# Recognition of a PqqD family protein by a designed minibinder

The target, a bacterial PqqD family protein: MTESQEKTNLLELTPTRNVQWEFDENQLVVLLIPKFKNRFTVKYFEPLLAKKHFRLKLDTFGSFVWNQADGNATVMAIGDKMKTHFGDSVEPVYERVGKFIHMLQREKFITLNHPK

The starting minibinder, 67 residues long: MKVIITDEDGRTTVAVRDPETGALKLSDINEDGTKLDPNSPEGRALRRLLRRRAIRLARRMAAYLAQ

Backbone model:
């Protein structure tokens, strides 16, 4: 027996944070992104740095999404919470959350897993 | 979609805003200096490289948001 195609609906996946991060003084998320990742650039440039990370501050939307990305909530559930919290200003919420999650996954800031 | 670059107190801050529904701001890429003299040619070159890499990161994020 063969399934002709497997399709994954992004809304059914559970994002989990995959990079270092911290809160700023206003409780917004700051991602800690390595300035150099390539073997040569790390070898030759990283020793010249005072700090090896860019600090990438998320706004209230991004911080709210990031705070939910603990591996226990689906993208859909995160969108539901966004709609409740932000109201109409966040519409179209599922599209926006999905695009943001896709960006985070492509940059490897999160992983996406099937719910257990 | 906008990429807005600000520099204050030796920091390079990059913001991406969604013009339709409000801001999603990926901002405050903090500059933290290098071990090189900032007034030397080498120090200035490294800082320009770091700023360029920060801008490229922000532009990738902006492109994702524009899709």
């Amino acid at each position: 027996m063969t399934e002709s195609q497997e399709k994954t609906n992004l809304l059914e996946l559970t994002p989990t944070r995959n990079v270092q991060w911290e809160f700023d003084e206003n409780q917004l998320v700051v991602l800690l992104i390595p300035k150099f990742k390539n073997r040569f650039t790390v070898k030759y440039f990283e020793p010249l740095l005072a700090k090896k990370h860019f600090r990438l501050k998320l706004d209230t939307f991004g911080s709210f999404v990031w705070n939910q990305a603990d591996g226990n909530a689906t993208v859909m559930a995160i969108g539901d919470k966004m709609k409740t919290h932000f109201g109409d200003s966040v519409e179209p919420v599922y599209e926006r959350v999905g695009k943001f999650i896709h960006m985070l996954q492509r940059e490897k800031f999160i992983t996406l897993n099937h719910p257990k | 979609m906008k990429v807005i670059i600000t520099d204050e107190d030796g920091r390079t801050t990059v913001a991406v805003r969604d013009p339709e529904t409000g801001a999603l701001k990926l901002s405050d890429i903090n500059e933290d200096g290098t071990k090189l003299d900032p007034n030397s040619p080498e120090g200035r070159a490294l800082r320009r490289l770091l700023r360029r890499r920060a801008i490229r990161l922000a532009r990738r994020m902006a492109a994702y948001l524009a899709q």

The target's site comprised loop and helix residues around Lys35, Phe36 and Leu48, a strand from Phe54 to Leu58, and a helical face bearing Met103, Arg106 and Glu107. The starting binder laid its helix across the site, with Leu50 against target Phe36, Met61 against target Leu56 and Met103, and Arg60 in a salt bridge with target Glu107.

All structures here were predicted, and every binding outcome was inferred from them rather than measured. Each variant was made from, and compared with, the best design so far, called the incumbent. Mutations always refer to the binder.

## 1. Asn30Gln

Asn30, in the binder's third strand, had no steady contact with the target. With glutamine there, predicted binding was on a par with the incumbent's. The longer amide found no partner either, although binder Ile5 now met target Phe54. The starting design stayed.

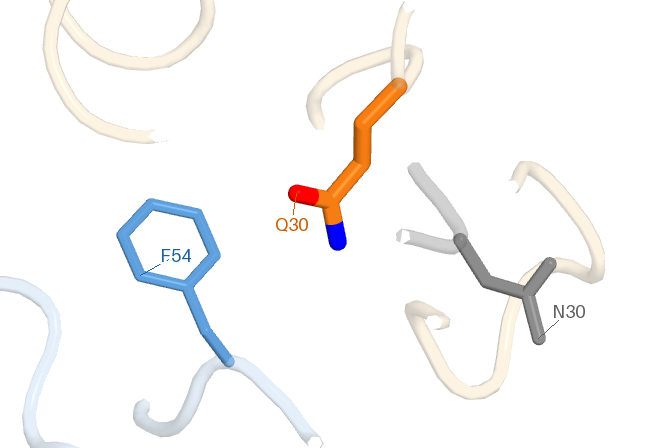
Asn30Gln near target Phe54, with the old binder laid onto the new pose, the old side chain gray, the new one orange and the target blue. Here and below, any dashes link polar atoms that lie close in one sampled model; a bond that most other predictions lack is treated as absent in the text.

## 2. Asn30Leu

The same unengaged asparagine became leucine. In short, binding was likely unchanged. Leu30 only grazed target Phe54, probably burying too little surface to matter.

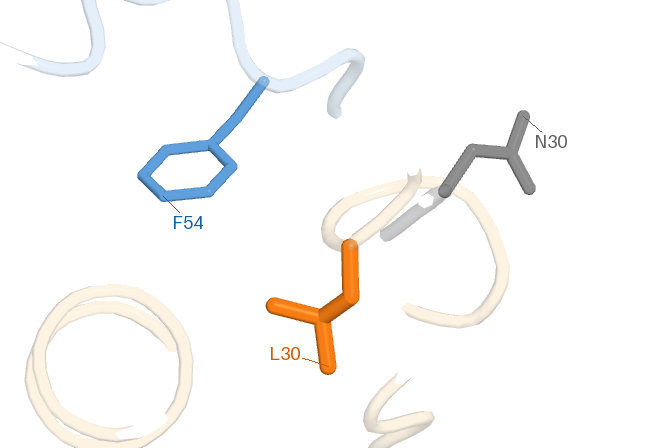
Asn30Leu near target Phe54, with the old binder laid onto the new pose.

## 3. Ile29Met

Neighboring Ile29, also without a steady partner, became methionine. The modelled hold was neither tighter nor looser. Met29 remained unengaged, and new contacts elsewhere, binder Val3 on target Leu56 and binder Asp9 on target Lys51, brought no evident benefit.

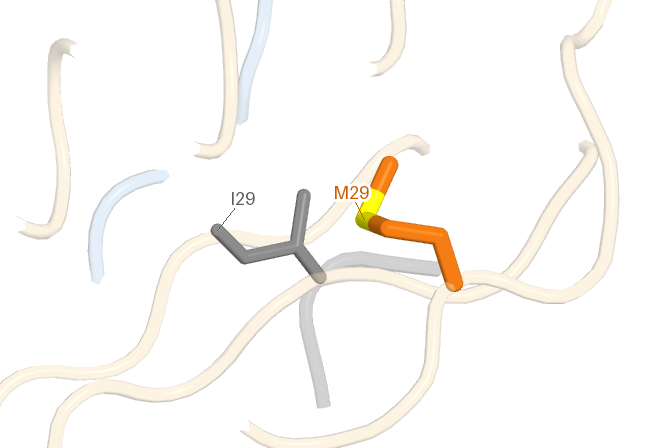
Ile29Met, with the old binder laid onto the new pose and no target residue close enough to draw.

## 4. Ala23His and Leu50Met

Ala23, a loop residue with no steady contact, became histidine, while helical Leu50, which lay against target Lys35, Phe36 and Leu49, became methionine. Predicted binding held steady, and neither mutation was kept. His23 found no partner and Met50 retained the leucine's neighbors, suggesting that either hydrophobic side chain could cover this patch.

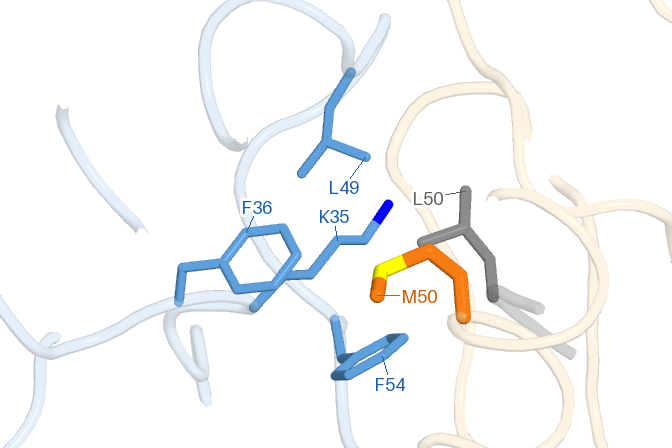
Leu50Met with target Lys35, Phe36, Leu49 and Phe54.

## 5. Asp28Phe

Asp28, another third-strand residue lacking a steady contact, became phenylalanine. The result was a large predicted gain in binding, and this variant became the incumbent.

Phe28 settled against target Leu56, and its neighbors engaged too: Ile29 against target Lys57, Asn30 against target Phe54, and the Glu31 backbone in a hydrogen bond to target Lys35. Binder Arg53 left target Phe54. A carboxylate is costly to bury beside a leucine, whereas an aromatic ring readily sheds water, so the exchange probably let the whole strand seat against the target.

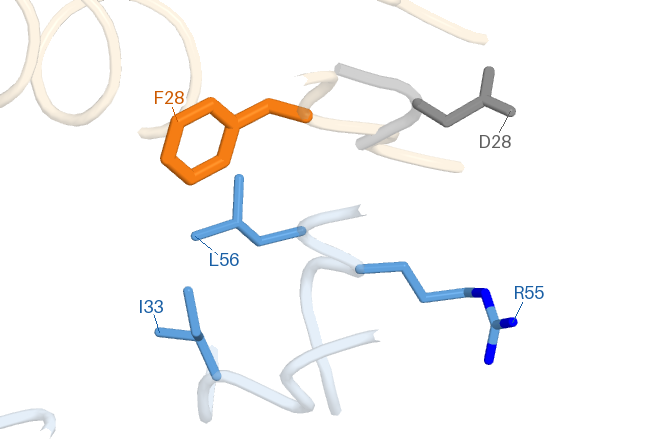
Asp28Phe with target Ile33, Arg55 and Leu56, the old binder laid onto the new pose.

## 6. Leu57Val

Leu57, in the binder's helix, touched target Ile33 and was shortened to valine. The verdict was likely far worse binding. The variant could not be placed on the target with confidence, so no contacts explain the loss. Valine's shorter reach and lower helix propensity are both plausible causes.

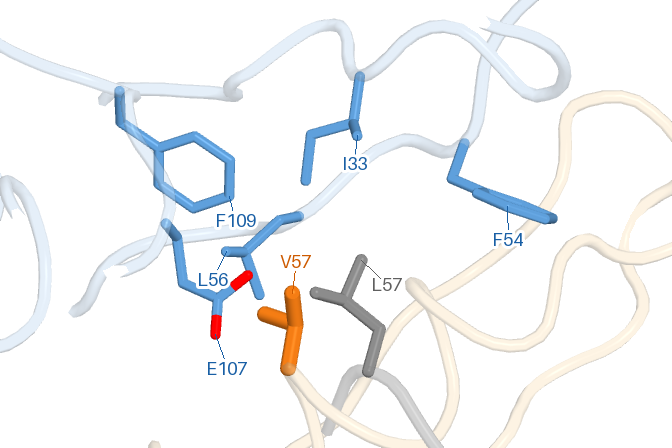
Leu57Val with target Ile33, Phe54, Leu56, Glu107 and Phe109.

## 7. Ile29Phe and Arg60Asn

Ile29, which shared a backbone hydrogen bond with target Arg55 and leaned on target Lys57, became phenylalanine. Arg60, the partner of target Glu107, became asparagine. The modelled hold was far looser, and no reliable pose emerged. A neutral amide cannot form the salt bridge, and the ring may have disturbed the strand, but the two effects could not be separated.

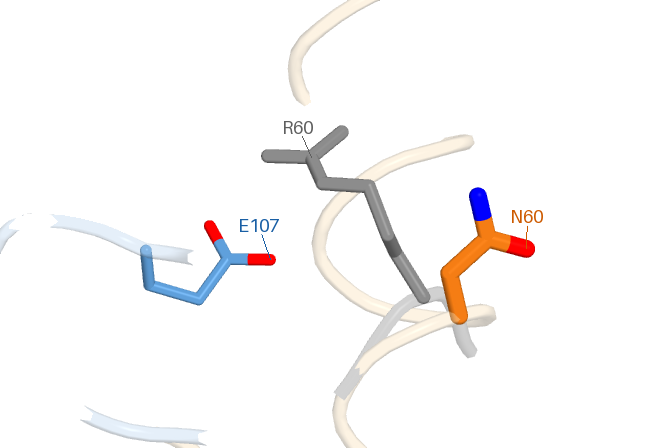
Arg60Asn near target Glu107, with the variant laid onto the earlier design's pose.

## 8. Lys25Phe and Tyr64Asp

Lys25, whose backbone hydrogen-bonded to target Asp59, became phenylalanine. Helical Tyr64, which covered target Met103, Arg106 and Glu107, became aspartate. Predicted binding was higher, and both mutations were carried forward.

Phe25 kept the backbone pairing with target Asp59. Asp64 still touched target Met103 and formed a salt bridge with target Arg106, though close to the like charge of target Glu107. Binder Leu26 moved from target Leu58 to Leu56. The ion pair may have outweighed the repulsion, or phenylalanine may have steadied the strand; neither mutation was tried alone.

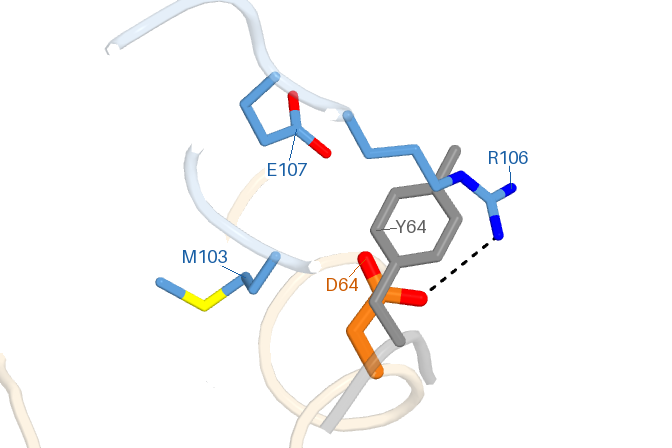
Tyr64Asp with target Met103, Arg106 and Glu107.

## 9. Asn30Ile

Asn30, by now hydrogen-bonded to target Lys35 and resting on target Phe54, became isoleucine. The outcome was a large loss of predicted binding relative to the incumbent. Ile30 still met target Phe54 but could not accept the hydrogen bond. Binder Phe28, Ile29 and Glu31 also lost contacts, suggesting that the amide had come to help position the strand.

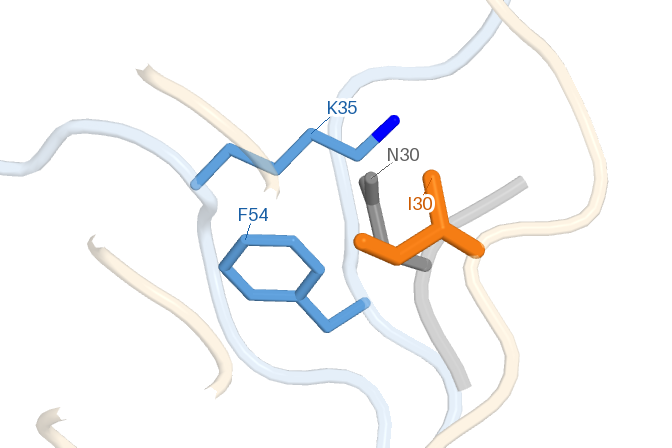
Asn30Ile with target Lys35 and Phe54.

## 10. Ile29Val and Asn30Ile

Asn30Ile was combined with valine in place of Ile29, which had contacted target Arg55 and Lys57. Binding was likely much worse. The hydrogen bonds from binder positions 30 and 31 to target Lys35 vanished again, and the Val29 backbone paired with target Lys57 instead of Arg55, implying a slip in strand register. Asn30Ile could have accounted for the loss by itself.

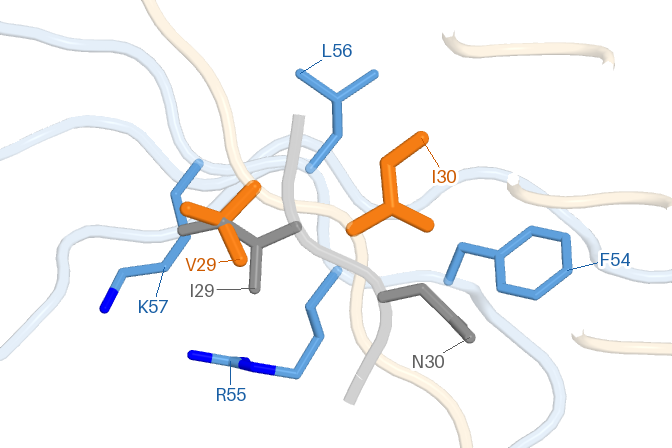
Ile29Val and Asn30Ile with target Phe54, Arg55, Leu56 and Lys57, the old binder laid onto the new pose.

## 11. Leu26Phe

Leu26, a strand residue touching target Leu56 and Met103, became phenylalanine. The modelled hold tightened, and this variant became the incumbent. Phe26 spanned target Leu56 and Leu58, and binder Met61 reached target Phe109, although binder Gln67 lost its backbone hydrogen bond to target Lys99. The larger ring probably covered the hydrophobic face of the target strand more completely.

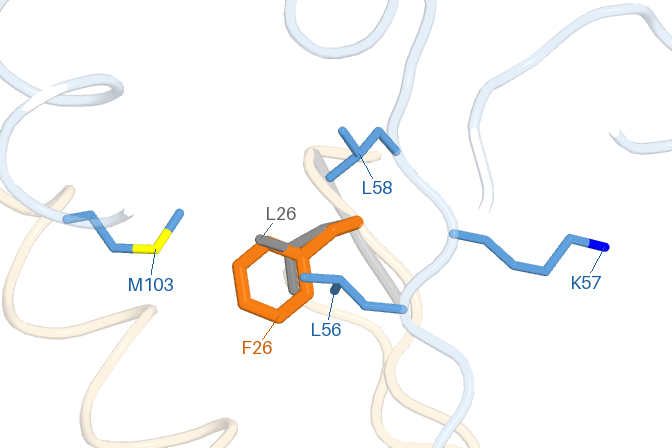
Leu26Phe with target Leu56, Lys57, Leu58 and Met103.

## 12. Ile29Val and Ala54Arg

Ile29, still beside target Arg55 and Lys57, became valine, and helical Ala54, which sat against target Phe54, became arginine. Predicted binding was lower. Both new residues retained those partners, but binder Asn30 lost target Lys35 and Phe54, and binder Glu31 lost its salt bridge with target Lys51. The arginine may have crowded the strand, though valine could also have contributed.

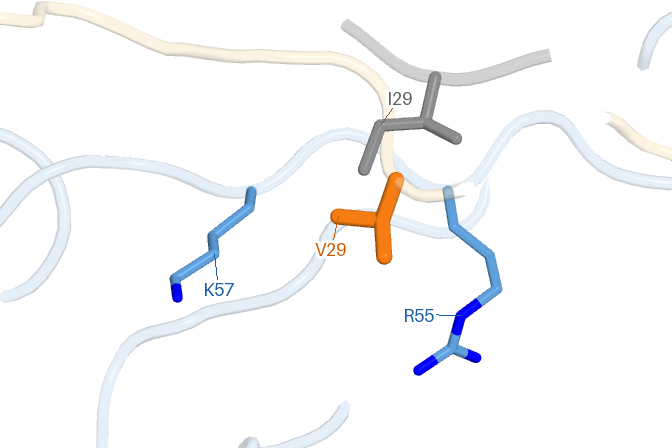
Ile29Val with target Arg55 and Lys57.

## 13. Ala54Arg

Ala54Arg was next made alone, replacing the methyl group that met target Phe54. The result was a large predicted loss, with no trustworthy pose. A long, charged side chain probably fitted poorly against the ring in the incumbent's arrangement. The contacts did not reveal why the loss had been milder alongside Ile29Val.

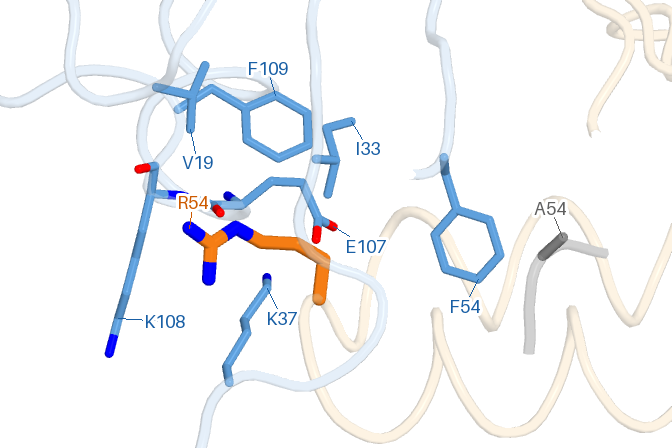
Ala54Arg with target residues including Ile33, Phe54, Glu107 and Phe109, the variant laid onto the earlier design's pose.

## 14. Glu31Lys

Glu31, with its salt bridge to target Lys51 and backbone hydrogen bond to target Lys35, became lysine. In brief, binding was likely worse. Lys31 kept neither interaction and merely brushed target Lys35, while binder Ile29 came away from target Lys57. The charge reversal presumably turned attraction into repulsion among the target's lysines.

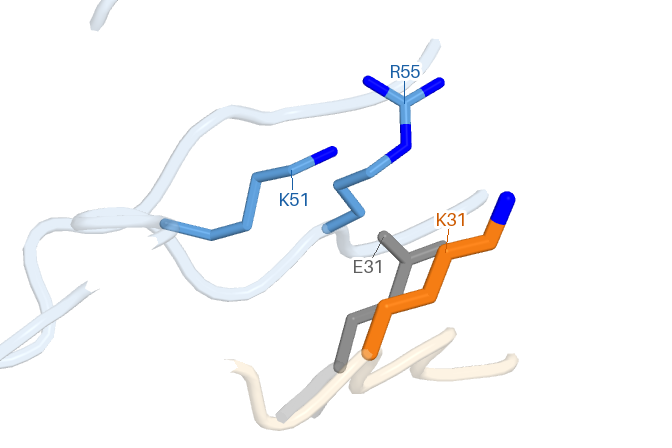
Glu31Lys with target Lys51 and Arg55.

## 15. Ile29Arg

Ile29, paired with target Arg55 and lying along target Lys57, became arginine. The computed hold was far looser. Arg29 made only glancing contact with target Arg55, and binder Asn30 lost its hydrogen bond to target Lys35. Isoleucine can rest on the aliphatic stem of a lysine, whereas another positive charge between two basic residues probably pushed the strands apart.

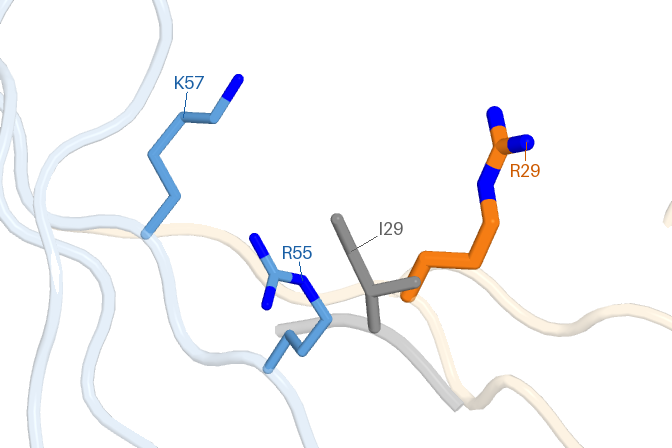
Ile29Arg with target Arg55 and Lys57.

## 16. Asn30Ile and Ala54Arg

Asn30 and Ala54 both touched target Phe54, with Asn30 also bonded to target Lys35; they became isoleucine and arginine, respectively. Predicted binding was about level, and the incumbent stayed.

The pose, however, shifted. Ile30 lay on target Phe54 and Leu56, binder Phe25 left target Asp59 for Pro92 and Arg96, and binder Ser27 lost its backbone pairing with target Lys57. Each mutation had been costly alone, so the new contacts probably compensated for those surrendered.

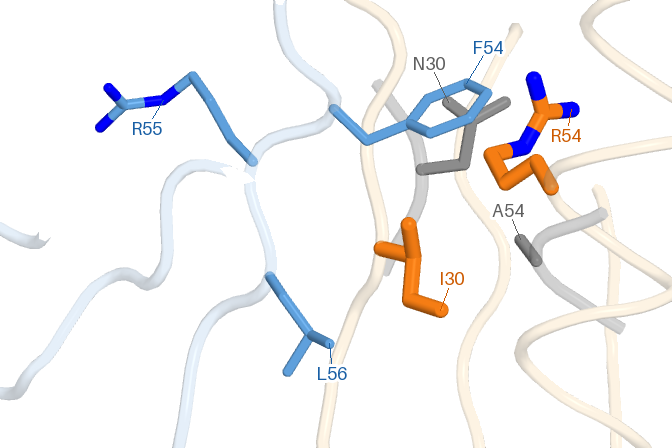
Asn30Ile and Ala54Arg with target Phe54, Arg55 and Leu56, the old binder laid onto the new pose.

## 17. Ile29Val and Asn30Ile

The pair from variant 10 recurred, now with Phe26 present, replacing residues that touched target Lys35, Phe54, Arg55 and Lys57. The prediction was parity with the incumbent, which was retained. The binder shifted much as in variant 16, with Val29 pairing with target Lys57, Ile30 on target Phe54 and Leu56, and Phe25 on target Pro92 and Arg96. Phe26, the only difference from variant 10, apparently made this alternative seating competitive.

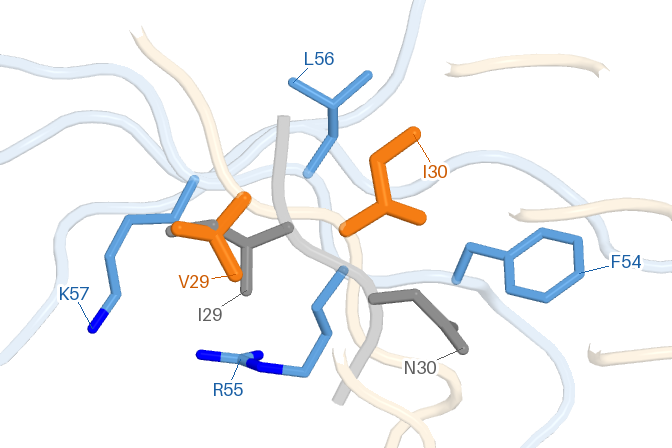
Ile29Val and Asn30Ile beside target Phe54, Arg55, Leu56 and Lys57, with the old binder laid onto the new pose.

## 18. Leu24Glu and Thr34Glu

Two loop residues became glutamate: Leu24, which skimmed target Asp59, and Thr34, which skimmed target Leu48, Leu49 and Ala50. Binding was likely unchanged, and neither mutation was kept. Both glutamates stayed at the fringe, probably still solvated. Binder Lys35 left target Ala50 and binder Arg53 left target Phe36 without apparent cost.

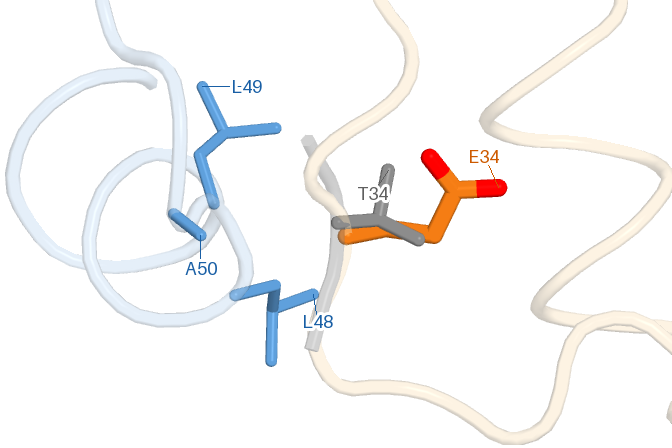
Thr34Glu with target Leu48, Leu49 and Ala50.

## The final design and what the target favors

The best design was variant 11, carrying Lys25Phe, Leu26Phe, Asp28Phe and Tyr64Asp. It was predicted to bind far better than the starting design, through a confidently modelled interface.

Its sequence: MKVIITDEDGRTTVAVRDPETGALFFSFINEDGTKLDPNSPEGRALRRLLRRRAIRLARRMAADLAQ

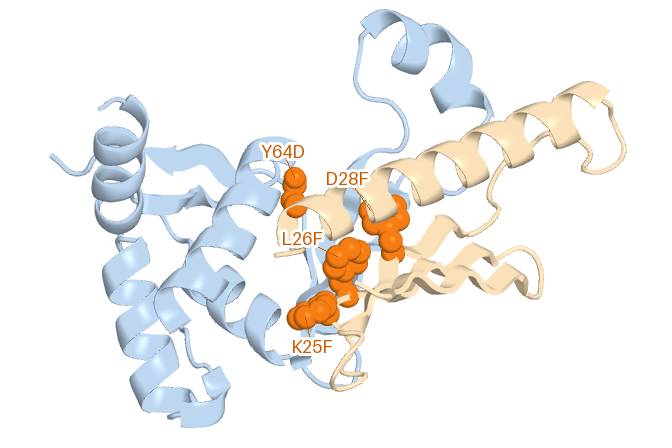
The final complex, with the target pale blue, the binder pale orange and side chains that differ from the start as orange spheres.

The predictions favored a binder strand paired with the target's, the backbones of binder residues 25, 27 and 29 bonding to target Asp59, Lys57 and Arg55. They favored aromatic rings at binder positions 28 and 26 to cover target Phe54, Leu56 and Leu58, with Asp28Phe giving the largest gain. In this pose, the basic residues of the target were best met by an uncharged aliphatic side chain at binder position 29, a hydrogen-bonding asparagine at 30 and an acid at 31.

On the binder's helix, the favored pattern was leucine or methionine at 50, a small residue at 54, leucine at 57, and hydrophobic Met61 and Leu65 around target Met103. Binder Arg60 and Asp64 complemented target Glu107 and Arg106, although neither position was varied alone.

The predictions argued against positive charge at binder positions 29 and 31 and against valine at 57. Isoleucine at 30 and arginine at 54 were also disfavored, breaking even only in combinations that moved the binder to a different pose.